Interviewer: The target is copper resistance protein CopC from Neptunomonas.

Target sequence: MKILKRLMVVGLLTSSASVLAHSDMMHTVPKDGAMLMEPVDHIELNFGDPVRLVKFSVINSKNEPVETDFAIGSESKANFSISLPALGSDQYQVKWMIVGGDGHKMTGSFGFMQH

Starting minibinder: QPNPDDEFSIENNNEQELEVYIDVQVNVFMAAIRRLTDASPAFLRRLRRAYRRELRRYLRRQQRAARAARAAQ

Predicted structure:
């Protein structure tokens, strides 16, 4: 118990997410703030390094969820594509959460309008 | 009306999210241990199992405490 619990406490105290701090090279499709005339049929999330995507949601302007094919995968990936159903004309917000290879959680969001 | 910082919690995903987090933490821990020691594979397997067990126990205690604190508000 004693040495293992001490090692566990030390492991929990700090982990720098320097690789994830460079994730400002993340790219999304649609881009944040996009106004789209053509039907949006999927979301792309592109990160600078392989990560585990653990939460993903799309909501409309009434705060109602949009059903997607998102499921937590078994491996780290830098690129994700999540299918969407046919969207009505509305403002949508995408929210996501990742766990980086260094163990840190990070979240983000972006919005787009479907005409 | 849910707080935006607490949003899109789906009960099924909460358990899967926790297990993914535990897996990553265990891998980070074991990578550090392998750099610091030449322990036998059998010892490393025992250590991984013990660390995973204790980490899961700790994190579930934290989850229960957080849920209890919110319910009291």
């Amino acid at each position: 118990m004693k040495i293992l619990k001490r090692l566990m406490v030390v492991g929990l105290l700090t982990s720098s997410a320097s690789v994830l701090a460079h994730s400002d090279m993340m790219h999304t499709v649609p881009k944040d703030g996009a106004m789209l005339m053509e039907p949006v049929d999927h979301i792309e999330l592109n990160f600078g390094d392989p990560v585990r995507l653990v939460k993903f949601s799309v909501i409309n302007s009434k705060n109602e969820p949009v059903e997607t094919d998102f499921a937590i995968g078994s491996e780290s990936k830098a690129n994700f594509s999540i299918s969407l159903p046919a969207l009505g004309s509305d403002q949508y917000q995408v929210k996501w959460m990742i766990v980086g290879g260094d163990g840190h959680k990070m979240t983000g969001s972006f919005g787009f309008m479907q005409h | 009306q849910p707080n935006p910082d607490d949003e899109f919690s789906i009960e099924n995903n909460n358990e899967q999210e926790l297990e993914v987090y535990i897996d990553v933490q265990v891998n980070v821990f074991m990578a550090a241990i392998r750099r610091l020691t030449d322990a036998s594979p059998a010892f490393l397997r025992r250590l991984r199992r013990a660390y995973r067990r204790e980490l899961r126990r700790y994190l579930r205690r934290q989850q229960r405490a957080a849920r209890a604190a919110r319910a009291a508000q």

All structures and binding effects here are computed predictions, not measurements.

How does the binder fare with p.Tyr21Trp/p.Ile33Met?

Designer: In the binder's first helix, Tyr21 rests against target Val99 and Lys105, while Ile33 has no lasting contact. The variant underperforms the starting design in silico. Its placement on CopC is uncertain, and the two mutations' effects cannot be separated.

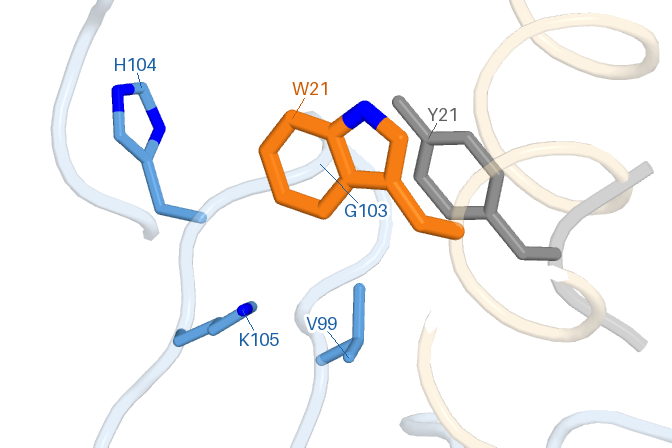
Binder p.Tyr21Trp near target Val99, Gly103 and Lys105, with the old side chain gray, the new one orange and target residues blue. The close-ups each come from a single predicted structure, whose polar contacts are dashed; some don't hold up in repeat predictions, and the text doesn't count them.

Interviewer: What about p.Glu15Pro/p.Gln16Glu?

Designer: In the same helix, Gln16 touches target Ile72 and Glu15 has no steady partner. This pair comes out behind in the prediction, with no reliable pose. Proline may disturb the helix, but its effect is not isolated.

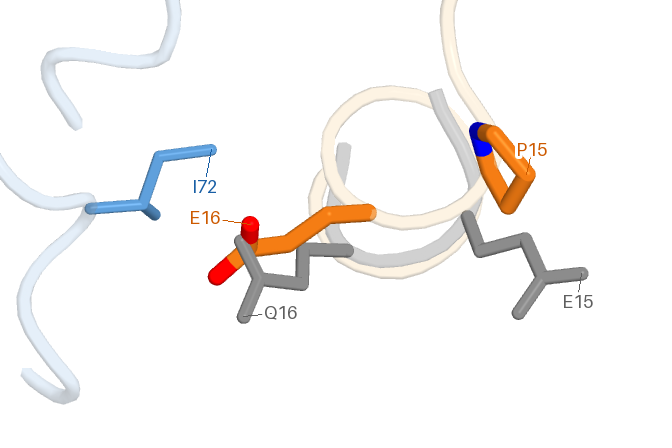
Binder p.Glu15Pro/p.Gln16Glu with target Ile72.

Interviewer: And p.Tyr21Trp alone?

Designer: Replacing the tyrosine that lies against target Val99 and Lys105 is predicted to impair binding. No clear binding mode emerges. Perhaps the interface, as it stands, cannot settle around the larger ring.

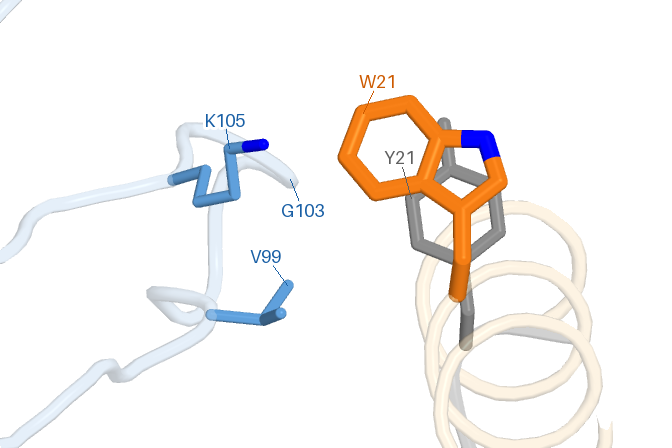
Binder p.Tyr21Trp beside target Val99, Gly103 and Lys105.

Interviewer: What does p.Gln16Glu/p.Tyr21Trp do?

Designer: It changes both the glutamine on target Ile72 and the tyrosine on target Val99 and Lys105. It underperforms in silico, with a pose too uncertain to show why.

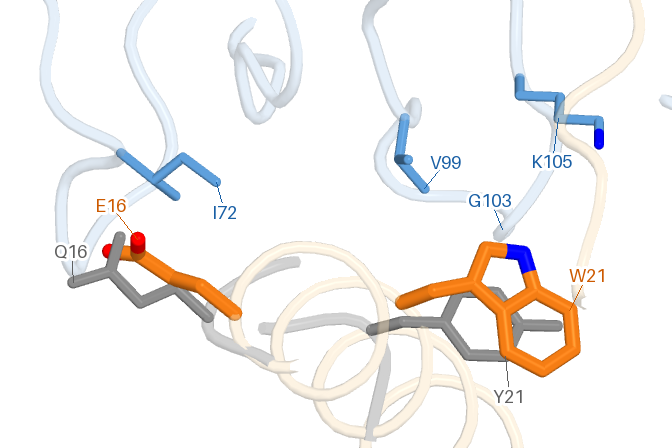
Binder p.Gln16Glu/p.Tyr21Trp with target Ile72, Val99 and Lys105.

Interviewer: How about p.Glu17Pro/p.Glu54Phe?

Designer: Binder Glu17 touches target Val54 and forms a salt bridge with target Lys55. Glu54, in the binder's second helix, grazes target Lys5. The pair is predicted to destabilize the complex, and has no dependable pose. Proline removes both a charge and a backbone hydrogen-bond donor, so it is a plausible contributor.

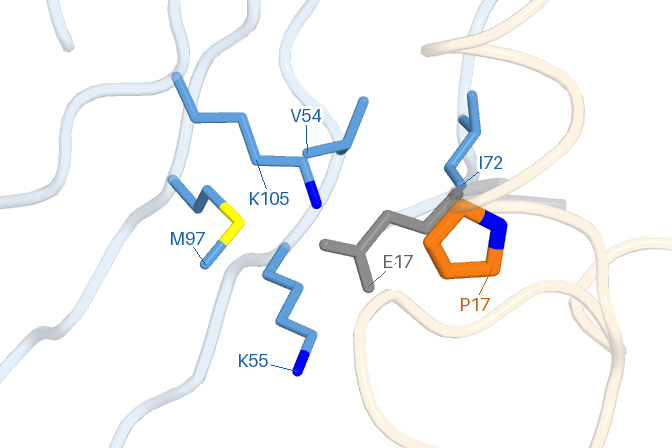
Binder p.Glu17Pro overlaid on the earlier pose, near target Val54 and Lys55.

Interviewer: And p.Glu17Arg?

Designer: Reversing the charge opposite target Lys55 is predicted to be damaging. The new geometry is unresolved, but arginine would probably repel that lysine. Both replacements of binder Glu17 fit a need for an acid here.

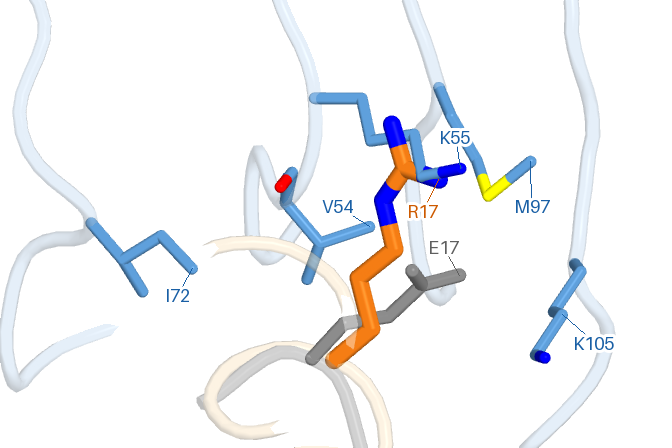
Binder p.Glu17Arg superimposed on the earlier pose, near target Val54 and Lys55.

Interviewer: What happens with p.Glu7Gln/p.Tyr21Ser/p.Tyr58Met?

Designer: Binder Glu7, in a loop, brushes target Lys55, Tyr21 covers target Val99 and Lys105, and second-helix Tyr58 has no steady contact. The variant comes out behind in the prediction and cannot be placed reliably. Serine gives up the ring's packing surface, which may be part of the cost.

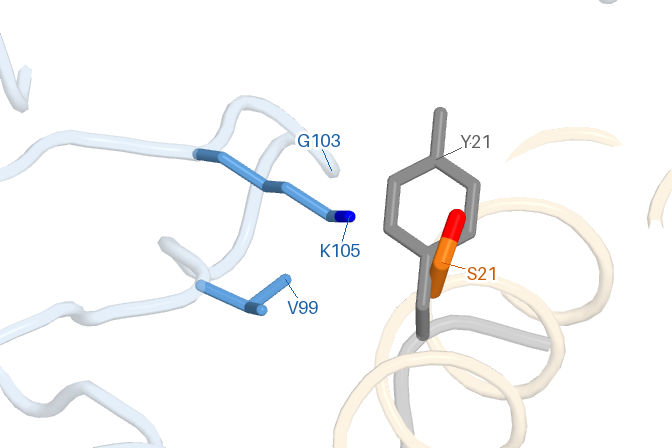
Binder p.Tyr21Ser laid over the earlier pose, with target Val99, Gly103 and Lys105.

Interviewer: And p.Phe8Leu/p.Ala50Glu?

Designer: The binder's loop residue Phe8 lies against target Lys55 and Lys95, while second-helix Ala50 has no stable partner. The pair is predicted to impair binding, leaving the pose unclear. Leucine may cover the lysines' hydrocarbon stems less well than a flat ring, though either mutation could be responsible.

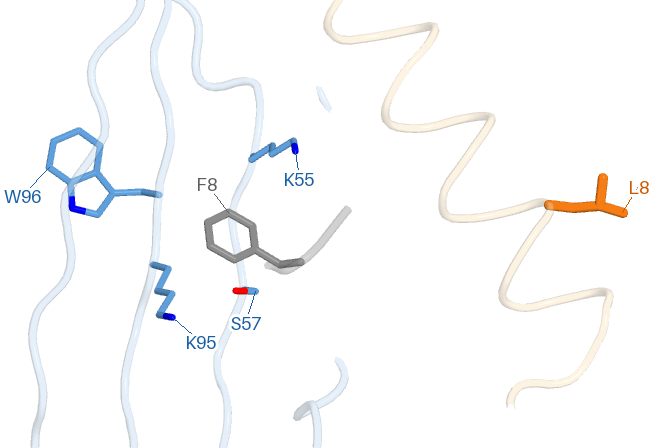
Binder p.Phe8Leu overlaid on the earlier pose, near target Lys55, Lys95 and Trp96.

Interviewer: What of p.Tyr21Glu/p.Val24Leu/p.Val28Asn?

Designer: These share one face of the binder's first helix: Tyr21 meets target Val99 and Lys105, Val24 meets target Val99, and Val28 meets target Asp102. The variant underperforms in silico, so the starting design remains the incumbent. No trustworthy pose appears, possibly because a largely nonpolar face becomes too polar.

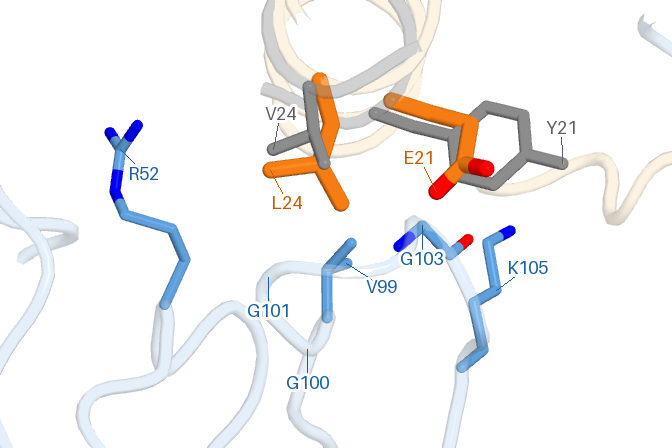
Binder p.Tyr21Glu/p.Val24Leu placed on the earlier pose, near target Arg52, Val99 and Lys105.

Interviewer: How about p.Asn13Leu?

Designer: Asn13 sits in the loop before the binder's first helix, without steady target contact. This variant outperforms the start in silico by a wide margin and becomes the incumbent. Leu13 nestles against target Lys55 and Met97. Binder Phe8 also reaches target Thr107 and binder Ile10 reaches target Lys105, while binder Val20 leaves target Val54. Leucine probably anchors the loop by covering the methionine and the lysine's nonpolar stem.

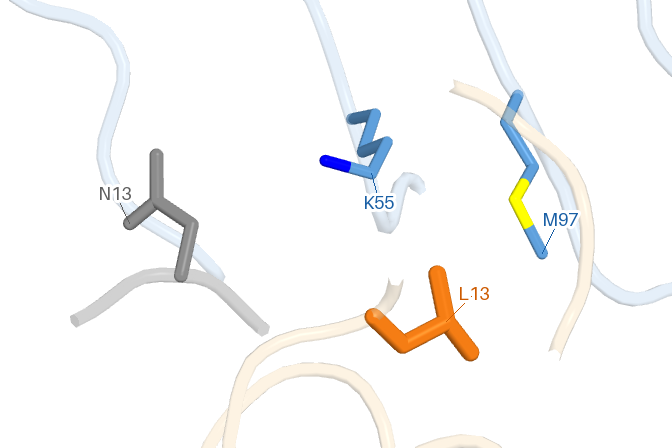
Binder p.Asn13Leu with target Lys55 and Met97, the old binder superimposed on the new pose.

Interviewer: And p.Gln25Phe/p.Glu54Ile?

Designer: Binder Gln25, in the first helix, hydrogen-bonds to the backbone of target Gly103, and binder Glu54 now skims target Met8. The variant comes out far behind in the prediction, with no settled pose. Phenylalanine cannot make that hydrogen bond, a likely cost, though not an isolated one.

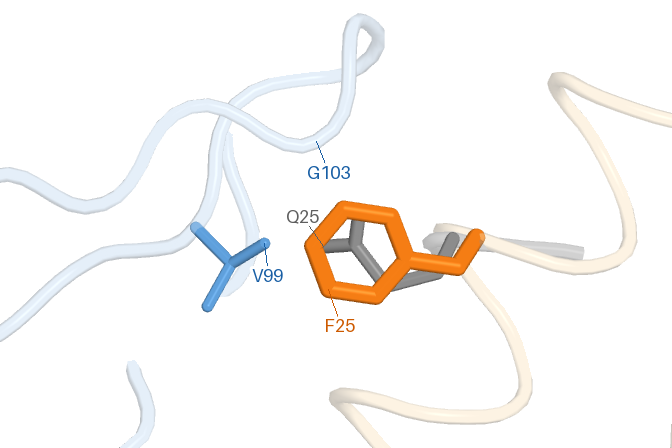
Binder p.Gln25Phe near target Val99 and Gly103.

Interviewer: What does p.Gln16Glu/p.Tyr21Trp do on this incumbent?

Designer: Here binder Gln16 touches target Ile72, and binder Tyr21 touches only target Val99. The pair is now predicted to improve binding and is carried forward. The pose shifts: Glu16 keeps target Ile72, and Trp21 spans target Val99 and Lys105. That lysine gains a backbone hydrogen bond with binder Phe8 and loses contact with binder Ile10. The same pair underperforms without Leu13, so the anchored loop may let the larger ring settle.

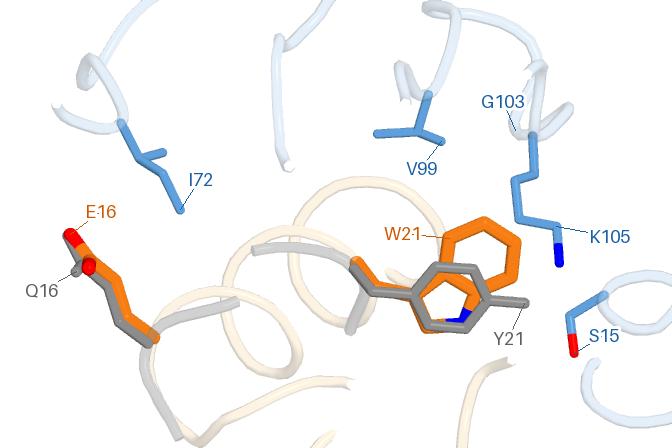
Binder p.Gln16Glu/p.Tyr21Trp among target Ser15, Ile72, Val99 and Lys105.

Interviewer: What about p.Gln1Lys/p.Phe29Ala/p.Leu47Ser?

Designer: The binder's terminal Gln1 and second-helix Leu47 lack steady contacts, and its Phe29 only grazes target Met8. The set is predicted to be tolerated, about level with the incumbent, and is not kept. The pose moves, but none of the new residues engages CopC steadily. There was apparently little contact to lose.

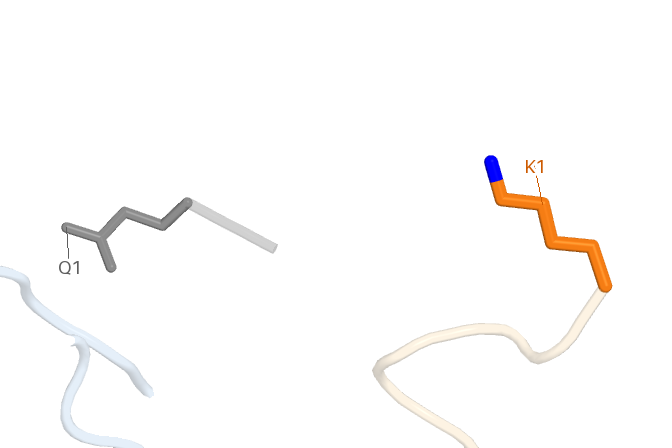
Binder p.Gln1Lys, with the old binder laid over the new pose and no target residue close enough to draw.

Interviewer: And p.Glu15Pro/p.Glu16Gln/p.Trp21Tyr?

Designer: Binder Glu15 has no regular partner, Glu16 touches target Ile72, and Trp21 covers target Val99 and Lys105. The variant underperforms in silico. Gln16 retains target Ile72 and binder Ala50 gains target Leu4, but target Lys105 loses both the ring contact and the hydrogen bond with binder Phe8. Those losses may explain it, although proline could contribute.

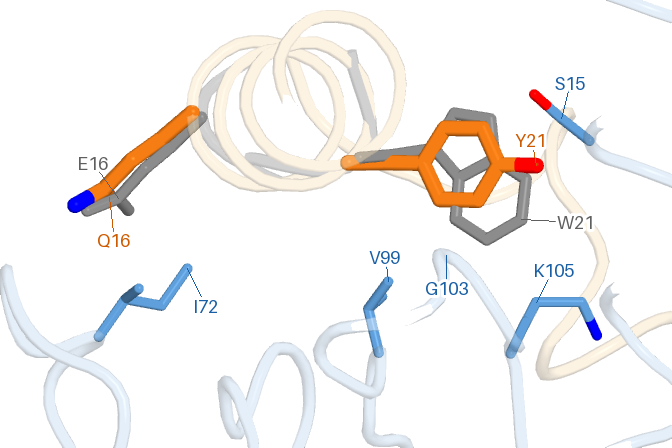
Binder p.Glu16Gln/p.Trp21Tyr with target Ile72, Val99 and Lys105.

Interviewer: How does p.Glu11Thr/p.Ile33Met/p.Asp38Gly fare?

Designer: Binder Glu11 and Asp38 lie in loops and Ile33 in the first helix, all without lasting target contact. The trio is predicted to be advantageous and gives the new incumbent. The replacements make no steady contacts either, so the interface does not explain the gain, and no single mutation can take credit.

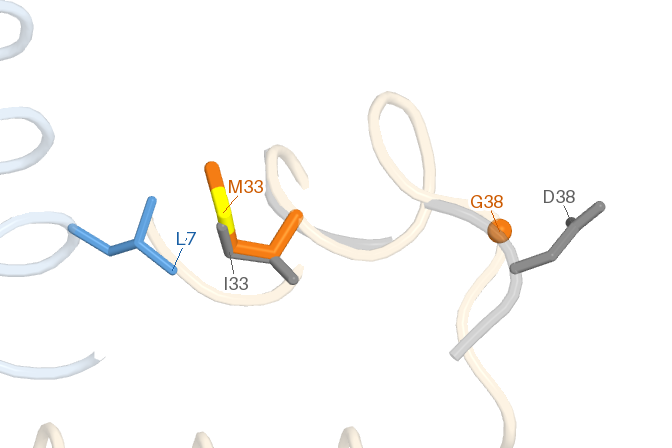
Binder p.Ile33Met/p.Asp38Gly with target Leu7.

Interviewer: What about p.Glu7Asp?

Designer: In this incumbent, Glu7 forms a salt bridge with target Lys95. Shortening it is predicted to impair binding. Asp7 loses the bridge and merely brushes target Lys55. The charge is unchanged, so reach seems to matter.

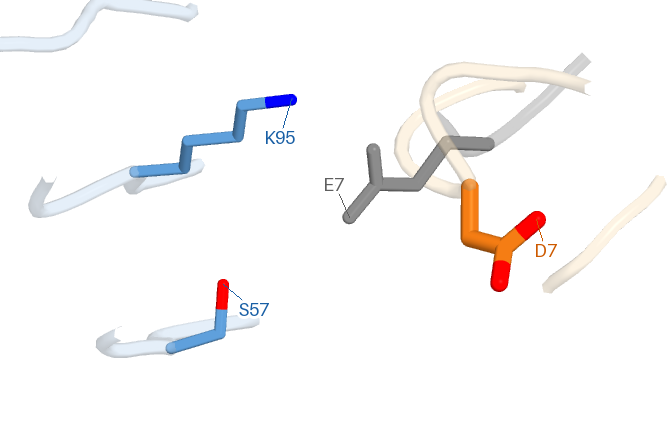
Binder p.Glu7Asp near target Ser57 and Lys95.

Interviewer: And p.Glu7Lys/p.Leu47Phe?

Designer: Binder Glu7 pairs with target Lys95, and binder Leu47 now rests on target Leu4. The variant is predicted to destabilize the complex severely. Lys7 has no steady contact, although Phe47 meets target Leu4 and Met8, and binder Trp21 adds target Met97. Extra packing apparently cannot offset swapping a salt bridge for like charges, though phenylalanine may carry its own cost.

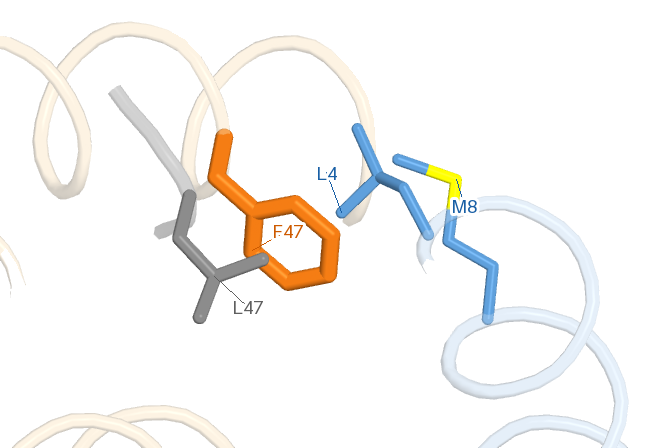
Binder p.Leu47Phe beside target Leu4 and Met8.

Interviewer: What happens with p.Glu7Asp/p.Tyr51Met?

Designer: This alters the partner of target Lys95 and the second-helix tyrosine on target Met8. It comes out far behind in the prediction. Asp7 holds no steady contact, while Met51 still touches target Met8. The drop exceeds that of p.Glu7Asp alone, suggesting the tyrosine supplies something methionine does not.

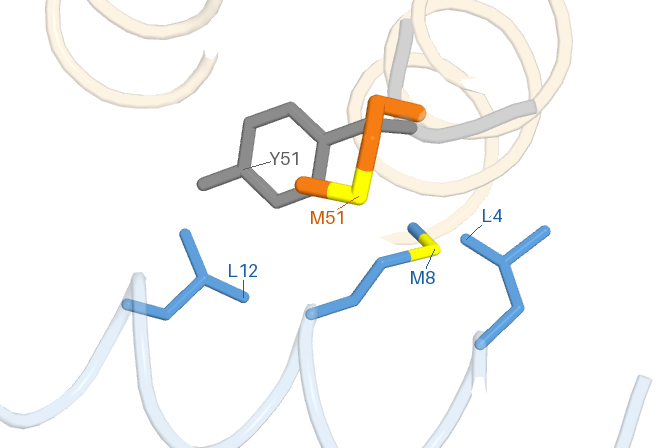
Binder p.Tyr51Met near target Leu4, Met8 and Leu12.

Interviewer: And p.Ala50Phe?

Designer: Binder Ala50 just reaches target Leu4. The mutation is predicted to be tolerated, without a clear gain, and the incumbent stays. Phe50 only skims target Leu7, while binder Phe29, Leu47 and Tyr51 lose target Gly11, Leu4 and Met8, respectively. The exact packing against this target helix may therefore matter little.

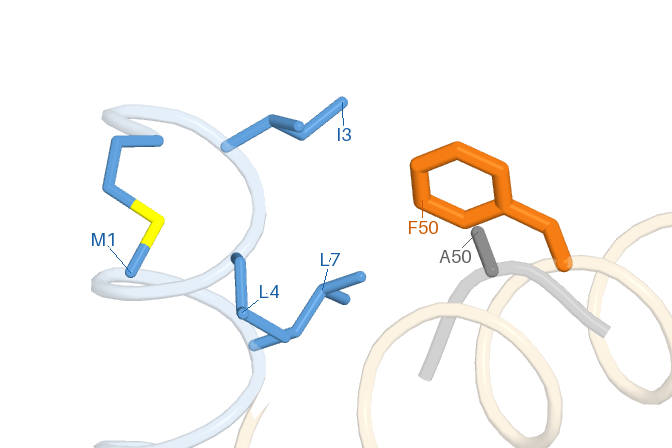
Binder p.Ala50Phe with target Met1, Ile3, Leu4 and Leu7.

Interviewer: Which design is best overall?

Designer: The one carrying p.Glu11Thr/p.Asn13Leu/p.Gln16Glu/p.Tyr21Trp/p.Ile33Met/p.Asp38Gly, which comes out far ahead of the start in the prediction.

Final sequence: QPNPDDEFSITNLNEEELEVWIDVQVNVFMAAMRRLTGASPAFLRRLRRAYRRELRRYLRRQQRAARAARAAQ

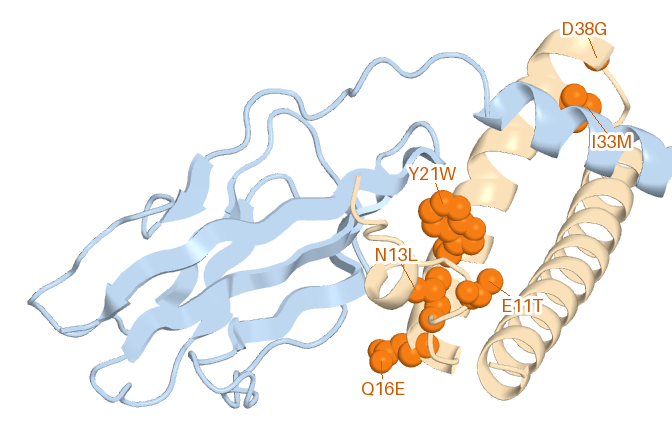
The whole final complex, with the target pale blue, the binder pale orange and side chains that differ from the start as orange spheres.

Interviewer: What does this target want from a binder?

Designer: The predictions favor nonpolar cover over CopC's strands, with acids placed to reach its lysines. In the binder's loop, that means leucine at 13 on target Lys55 and Met97, the clearest single gain, and an aromatic ring at 8. Glutamates at binder positions 7 and 17 pair with target Lys95 and Lys55, respectively.

Along the binder's first helix, they favor Trp21 over target Val99 and Lys105 together with Glu16 on target Ile72, provided Leu13 is present. The best design also keeps valines at 24 and 28, and a hydrogen-bond donor at 25 for target Gly103. Its second helix offers Phe43, Leu47, Tyr51 and Leu55 to the target's Leu4, Met8 and Leu12, although added bulk there brings no predicted gain.

The predictions argue against reversing the charge of binder Glu7 or Glu17, or shortening Glu7. Less firmly, since those mutations come in groups, they disfavor prolines in the first helix, losing the rings at 8, 21 or 51, and removing the donor at 25. Context also counts, because mutations predicted to be damaging before the loop gains its leucine can be advantageous afterward.